User: The target is a nuclear transport factor 2 family protein from Xanthomonadaceae.

Target sequence: MRTALRSLAFAAALLAVPAAMAQTSDRDAVDRIMQTFLAAYPTADGAAVSQVFHKDGVMIGYSPARGSALLQRTGQELAEGFNGTPAANEDKRKRTYEIVDIAENLAAVRVNLDYPGWRGVDYIVLLKTDGQWQMISKTWTGVLTSNTP

Starting nanobody, numbered sequentially: QVQLVESGGGLVQAGGSLRLSCAASGNISDFGIVGWYRQTPGSQRELVATIVLYKRYGAGNTNYVDSVKGRFTISGDNAKNTVYLQMSSLKPEDTAVYYCNLLDYGYAFDGPEEYWGQGTQVTVSS

A model of the two together, with the target as the first chain:
């Protein structure tokens, strides 16, 4: 009885440790990618974006306040948009992120955007291929925070 | 910095037509949403029509408020950075100051910057 119970507890601990260590390593890699991506904004650093966003990846979004169509760019077009000139109000733009889930070679990250006149949300999907994590999609939406003349 | 200038307003008899222009100048990205709004004294600005502009992919979807459908047409000329509102079958209730609005999402889709023009008066007499 006591020997079998100790053996089961050992087996459970061994199974949990490898998964926990793999998740921690993948979490650190996804965090580094997100930090690289968000650090690209203050200087509009397109090379940093190209480092972490797959060139054939997709950015797509919708702004319901205007009834607009879906808005789409490739990862390459996104990186080209980081052209060394940040937004005029960049110093007032706030961005935070949280890793929503990491499941095998797939990760999901939520980014919250709090800009003057805009409250936005990005959902970013990353894949690990050949041992390397990379952003493959960014889907966004948001609302205009009230301003009329 | 982007500036929007409306033109083409004026006095017109009911049933007549006007074409409003919204010319944009400054550092505009290749992607935006342009809207025409109108305002009467004592009211909030109300949306009239919108157009999605993609310089790389051409003009996109248009939308209209129900009261102008079939009478107003929004269109864009990307080469001139100009959006038009063709107004036909004008009614006295169309009398307002018309404002152009641009949401410029930037090349990086880093959230919009919003710009307003100063407005142009449209007066429809009976």
């Amino acid at each position: 009885m006591r020997t079998a119970l100790r053996s089961l507890a050992f087996a459970a601990a061994l199974l949990a440790v490898p998964a926990a260590m793999a998740q921690t390593s993948d979490r650190d890699a996804v965090d580094r990618i997100m930090q690289t991506f968000l650090a690209a904004y203050p200087t509009a650093d397109g090379a940093a974006v190209s480092q972490v966003f797959h060139k054939d990846g997709v950015m797509i979004g919708y702004s319901p306040a205007r009834g607009s169509a879906l808005l789409q760019r490739t990862g390459q077009e996104l990186a080209e948009g980081f052209n060394g000139t940040p937004a005029a109000n960049e110093d007032k733009r706030k961005r935070t992120y949280e890793i929503v889930d990491i499941a095998e070679n797939l990760a999901a990250v939520r980014v919250n955007l709090d800009y003057p006149g805009w409250r936005g949300v990005d959902y970013i999907v990353l894949l690990k291929t050949d041992g390397q994590w990379q952003m493959i999609s960014k889907t966004w939406t948001g609302v205009l925070t009230s301003n009329t003349p | 910095q982007v500036q929007l200038v409306e033109s083409g307003g004026g006095l017109v008899q009911a049933g007549g037509s006007l074409r409003l222009s919204c010319a944009a100048s400054g550092n505009i990205s290749d992607f935006g949403i342009v809207g025409w709004y109108r305002q009467t004294p004592g009211s909030q600005r109300e949306l009239v029509a919108t157009i999605v502009l993609y310089k790389r992919y051409g003009a996109g979807n248009t939308n209209y408020v129900d009261s102008v459908k079939g009478r107003f047409t929004i269109s864009g000329d990307n080469a001139k950075n100009t959006v038009y509102l063709q107004m036909s079958s004008l009614k006295p209730e169309d009398t307002a100051v018309y404002y152009c609005n641009l949401l410029d999402y930037g090349y990086a889709f880093d959230g919009p910057e919003e710009y307003w023009g100063q407005g142009t008066q449209v007066t429809v007499s009976s």

Model: All structures and binding effects described here are computed predictions, not measurements.

User: What does F109Y do in the binder's CDR3?

Model: It ranks about level, so the parent sequence stays. Phenylalanine lies against target M59, L71, Q72, R73 and W140. Tyrosine keeps only M59 and R73 but adds a hydrogen bond to R73, which may offset the lost packing.

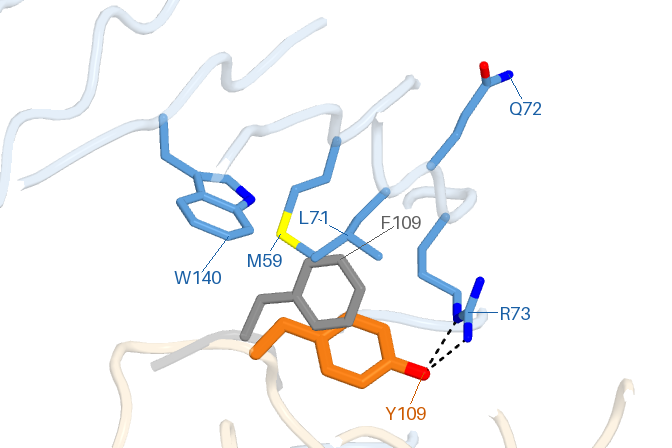
F109Y near target M59, L71 and R73, with the old side chain gray, the new one orange and target residues blue. Here and below, any dashes link polar atoms that lie close in one sampled model; the description keeps to bonds found in a majority of the models.

User: And L103P, also in CDR3?

Model: It ranks far lower and is dropped. Leucine rests against target R66 and L144, while the proline variant cannot be placed reliably. Proline may both remove that packing and distort the base of the loop.

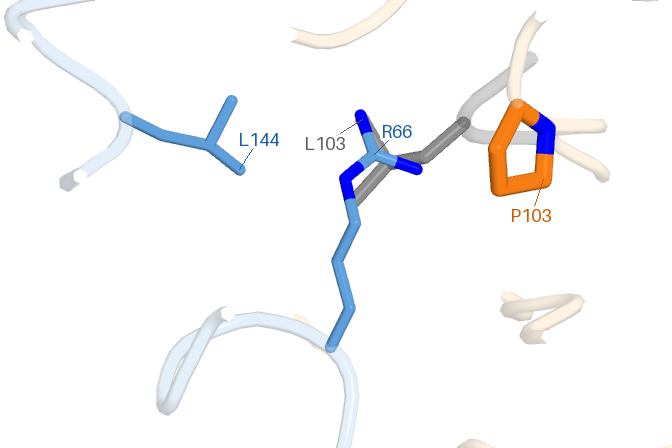
L103P beside target R66 and L144.

User: How does Y105W fare, further along that loop?

Model: It comes out ahead in the prediction and joins the parent sequence. Tryptophan gives up tyrosine's packing and hydrogen bond with target S63 but stays against W118 and W140. Its broader ring probably suits this aromatic patch. Elsewhere, binder G111 gains a backbone hydrogen bond to target R93, and binder E113 meets target A87.

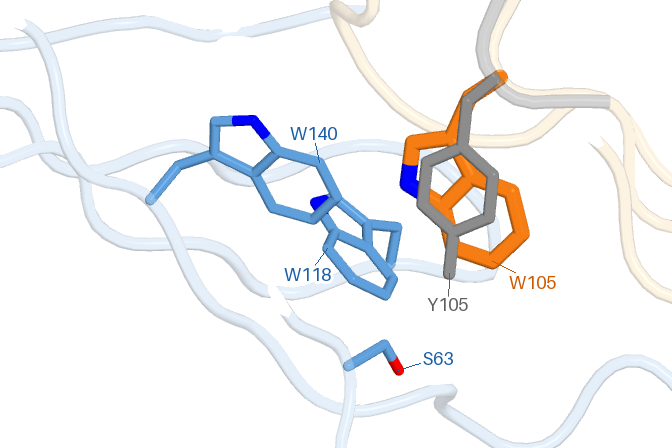
Y105W with target S63, W118 and W140.

User: What about P112A in CDR3?

Model: It underperforms badly in silico, so the parent sequence stands. Proline sits against target W118 and makes a backbone hydrogen bond to R93. The variant has no dependable binding arrangement, perhaps because alanine loosens the loop in this sequence context.

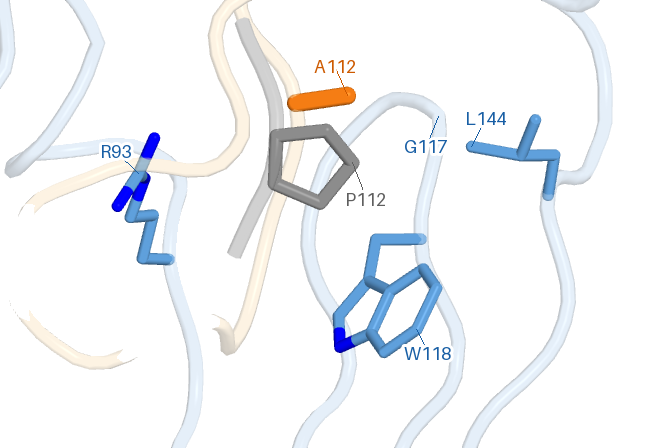
P112A near target R93, W118 and L144.

User: What happens with D30S in CDR1?

Model: The modelled interaction gets weaker, and aspartate stays. It forms a salt bridge with target R73, which neutral serine only grazes. The lost charge pairing is the likely cost.

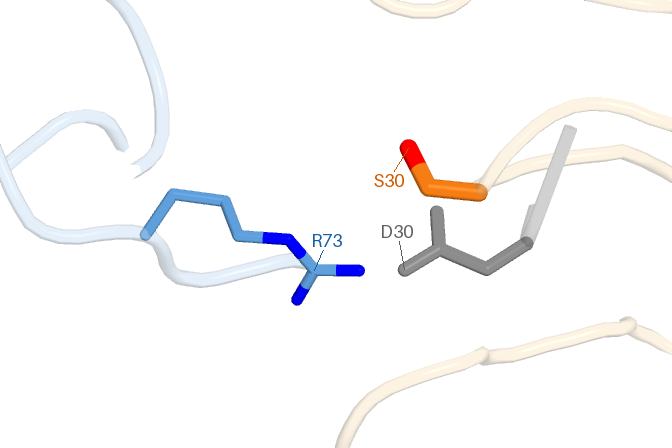
D30S beside target R73.

User: Back in CDR3, what does G111N do?

Model: This trial falls far behind in the prediction and is discarded. Glycine hydrogen-bonds to target R93 through its backbone. Asparagine also bonds to R93 and touches target Y115, and binder F31, W105 and Y107 gain packing. However, binder D110 loses its salt bridge to target R93 and its contact with Y41. A side chain here seems to displace that neighbour.

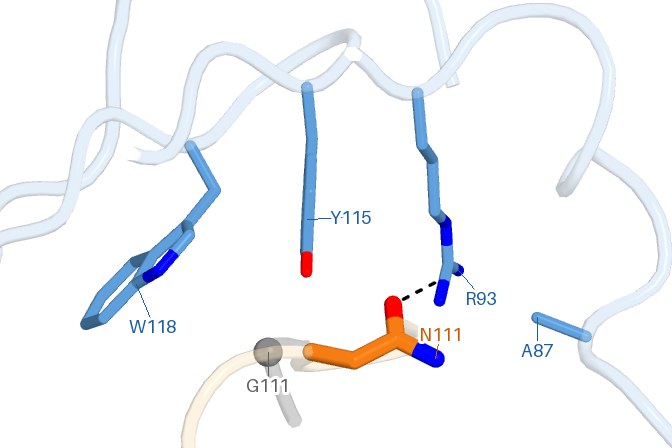
G111N among target R93, Y115 and W118.

User: And R56Y/P112T/E113G, spanning CDR2 and CDR3?

Model: Together they rank far lower, and none is kept. In the parent sequence, binder R56 forms a salt bridge with target E77, binder P112 engages target R93 and W118, and binder E113 touches target A87 and bonds to the backbone of A88. The variant yields no trustworthy complex, so the loss cannot be traced to any single substitution.

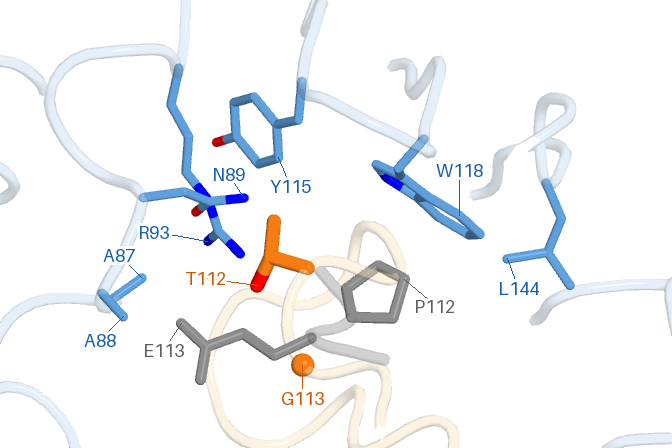
P112T/E113G laid onto the earlier design's pose, near target A87, A88, R93 and W118.

User: How does D110E in CDR3 compare?

Model: It comes out behind in the prediction, so aspartate remains. Aspartate nestles against target Y41 and Y115, hydrogen-bonds to Y115, and forms salt bridges with R93 and R95. Glutamate still touches Y41 and makes backbone hydrogen bonds to R93 and Y115, but the salt bridges disappear. Since the charge is unchanged, the extra length probably misplaces the carboxylate.

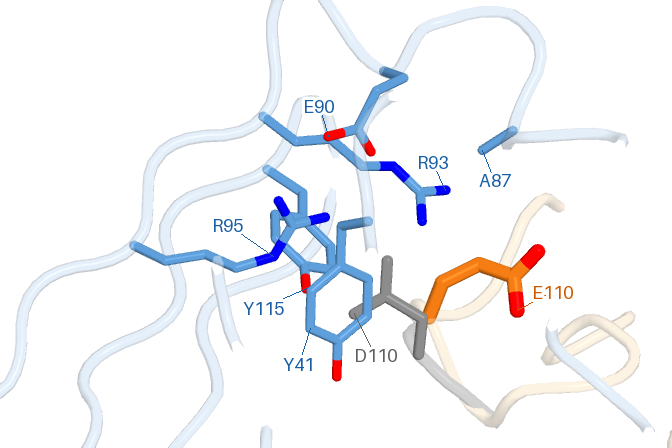
D110E with target Y41, R93, R95 and Y115.

User: What about G111D next door?

Model: It ranks far below the parent sequence and is set aside. Glycine's backbone bonds to target R93, but placing an acid near that arginine gives no reliable docking. Limited room, or repulsion from binder D110, could be responsible.

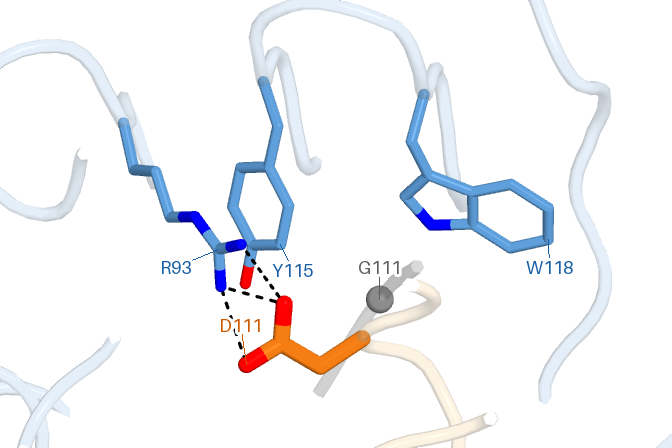
G111D near target R93, Y115 and W118.

User: What does P112I do?

Model: The modelled interaction gets much weaker, and the substitution is dropped. Isoleucine preserves proline's contacts with target R93 and W118 and also reaches L144. Yet binder D110 loses its salt bridges to target R93 and R95, gaining a hydrogen bond to Y41 instead. The added hydrophobic contact apparently cannot repay that rearrangement.

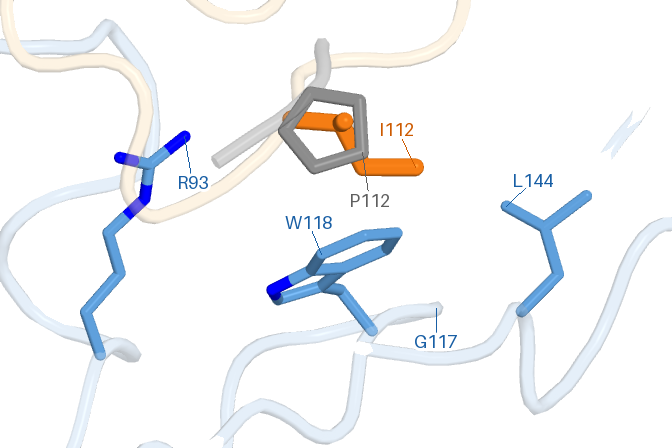
P112I beside target R93, W118 and L144.

User: And P112V?

Model: It ranks lower, leaving the parent sequence unchanged. Valine touches target W118 and L144 but lacks proline's backbone bond to R93. Binder A108 gains contacts with target Y41 and K138, while binder D110 again trades its salt bridges for a bond to target Y41. Valine's smaller size may explain why it costs less than isoleucine.

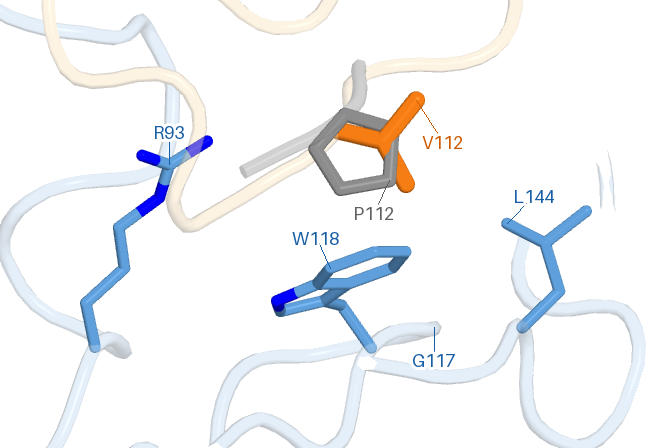
P112V beside target R93, W118 and L144.

User: How does R56Y/P112Y/E113D turn out?

Model: It underperforms by a wide margin in silico and is not carried forward. Binder Y56 makes no lasting contact, forfeiting arginine's salt bridge to target E77. Binder Y112 keeps proline's partners and adds target L144 and a bond to the G117 backbone. Binder D113 leaves target A87 and A88 for a salt bridge with R93. Meanwhile, binder L103 and W105 lose target L144 and W140, respectively. These losses plausibly outweigh the gains, though the trial cannot separate the substitutions.

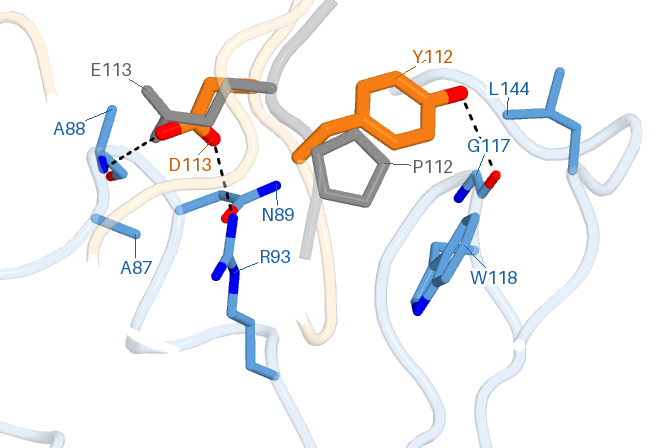
P112Y/E113D with target A88, R93, G117, W118 and L144.

User: What happens with G111W?

Model: It lands far behind in the prediction, so glycine stays. Where glycine's backbone bonds to target R93, the tryptophan variant finds no credible fit. Alongside asparagine and aspartate, this suggests that the position needs glycine's small size or backbone freedom.

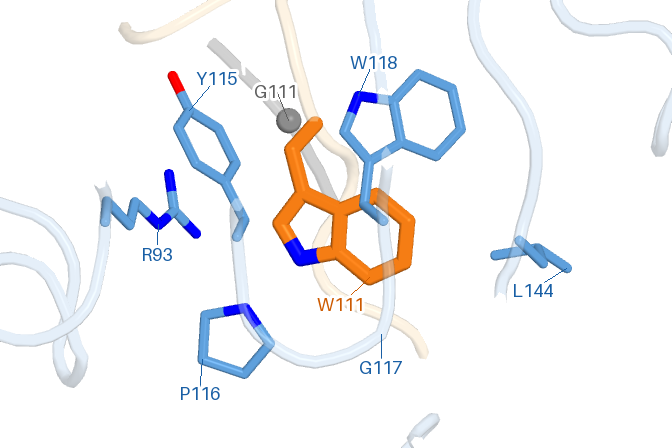
G111W among target R93, Y115 and W118.

User: And Y54D/F109Y/P112A, across CDR2 and CDR3?

Model: It outperforms the parent sequence in silico, and all three substitutions are carried forward. Binder D54 exchanges tyrosine's contacts with target A69 and L71 for a salt bridge to R73. Binder Y109 retains target M59, L71 and R73, adding L78 and a hydrogen bond to R73. Binder A112 still touches target W118, although both it and binder G111 lose their backbone bonds to target R93. Binder R56 gains a salt bridge to target E80.

The new charge pair at target R73 may help, but Y54D is never tested alone. F109Y alone is neutral in the starting design and P112A alone ranks far lower, so context seems to matter. The contacts do not explain why alanine is tolerated here.

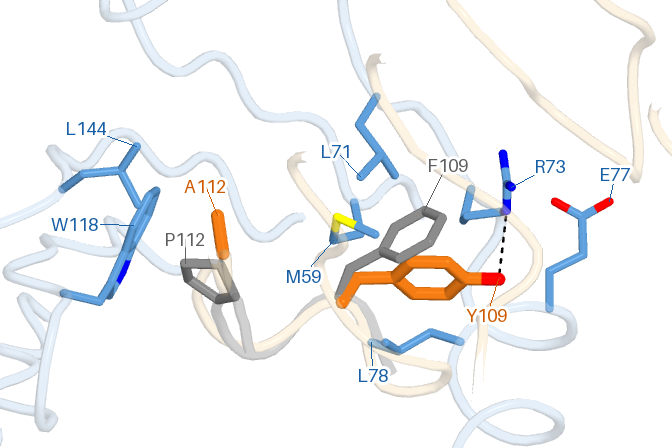
F109Y/P112A with target M59, L71, R73, L78 and W118.

User: What does Y57R do in CDR2?

Model: The modelled interaction gets stronger, and arginine enters the parent sequence. Tyrosine touches and hydrogen-bonds to target E77. Arginine forms a salt bridge there and bonds to the backbone of target Q72, which probably outweighs its closeness to the target's positive R73. Binder framework residue Y37 also regains a hydrogen bond to target R66.

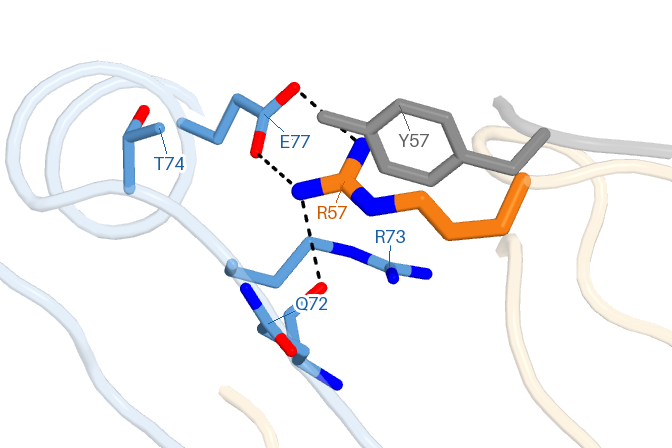
Y57R near target Q72, R73 and E77.

User: Which design is best overall?

Model: Y54D/Y57R/Y105W/F109Y/P112A ranks far higher than the start, with a confidently predicted interface.

Final sequence: QVQLVESGGGLVQAGGSLRLSCAASGNISDFGIVGWYRQTPGSQRELVATIVLDKRRGAGNTNYVDSVKGRFTISGDNAKNTVYLQMSSLKPEDTAVYYCNLLDWGYAYDGAEEYWGQGTQVTVSS

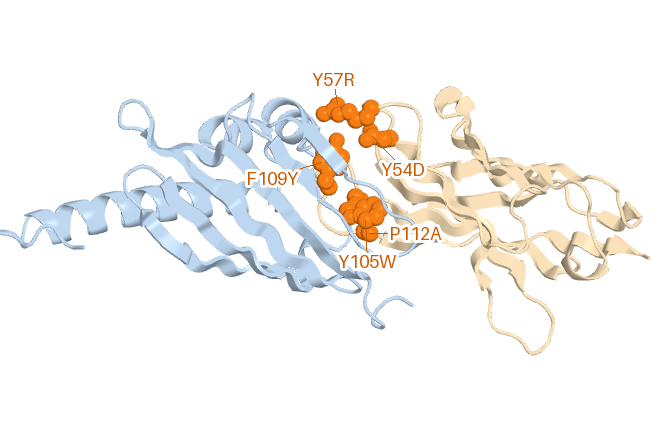
The final complex, with the target pale blue, the binder pale orange and side chains that differ from the start as orange spheres.

User: What does this target want from a binder?

Model: The predictions favor a CDR3 that covers the target's nonpolar surfaces: binder L103 against target L144, W105 against target W118 and W140, and an aromatic at 109 against target M59 and L71. They also favor a short acid at binder 110, paired with target R93 and R95, followed by glycine at 111.

Around that loop, they favor complementary charges: aspartates at binder 30 and 54 facing target R73, and arginines at binder 56 and 57 facing the acidic patch of target E77 and E80.

They disfavor proline at binder 103, side chains at 111, lengthening D110 and neutralizing D30. At binder 112, they favor proline or, only alongside Y54D/F109Y, alanine. Larger residues there rank lower even when they add contacts.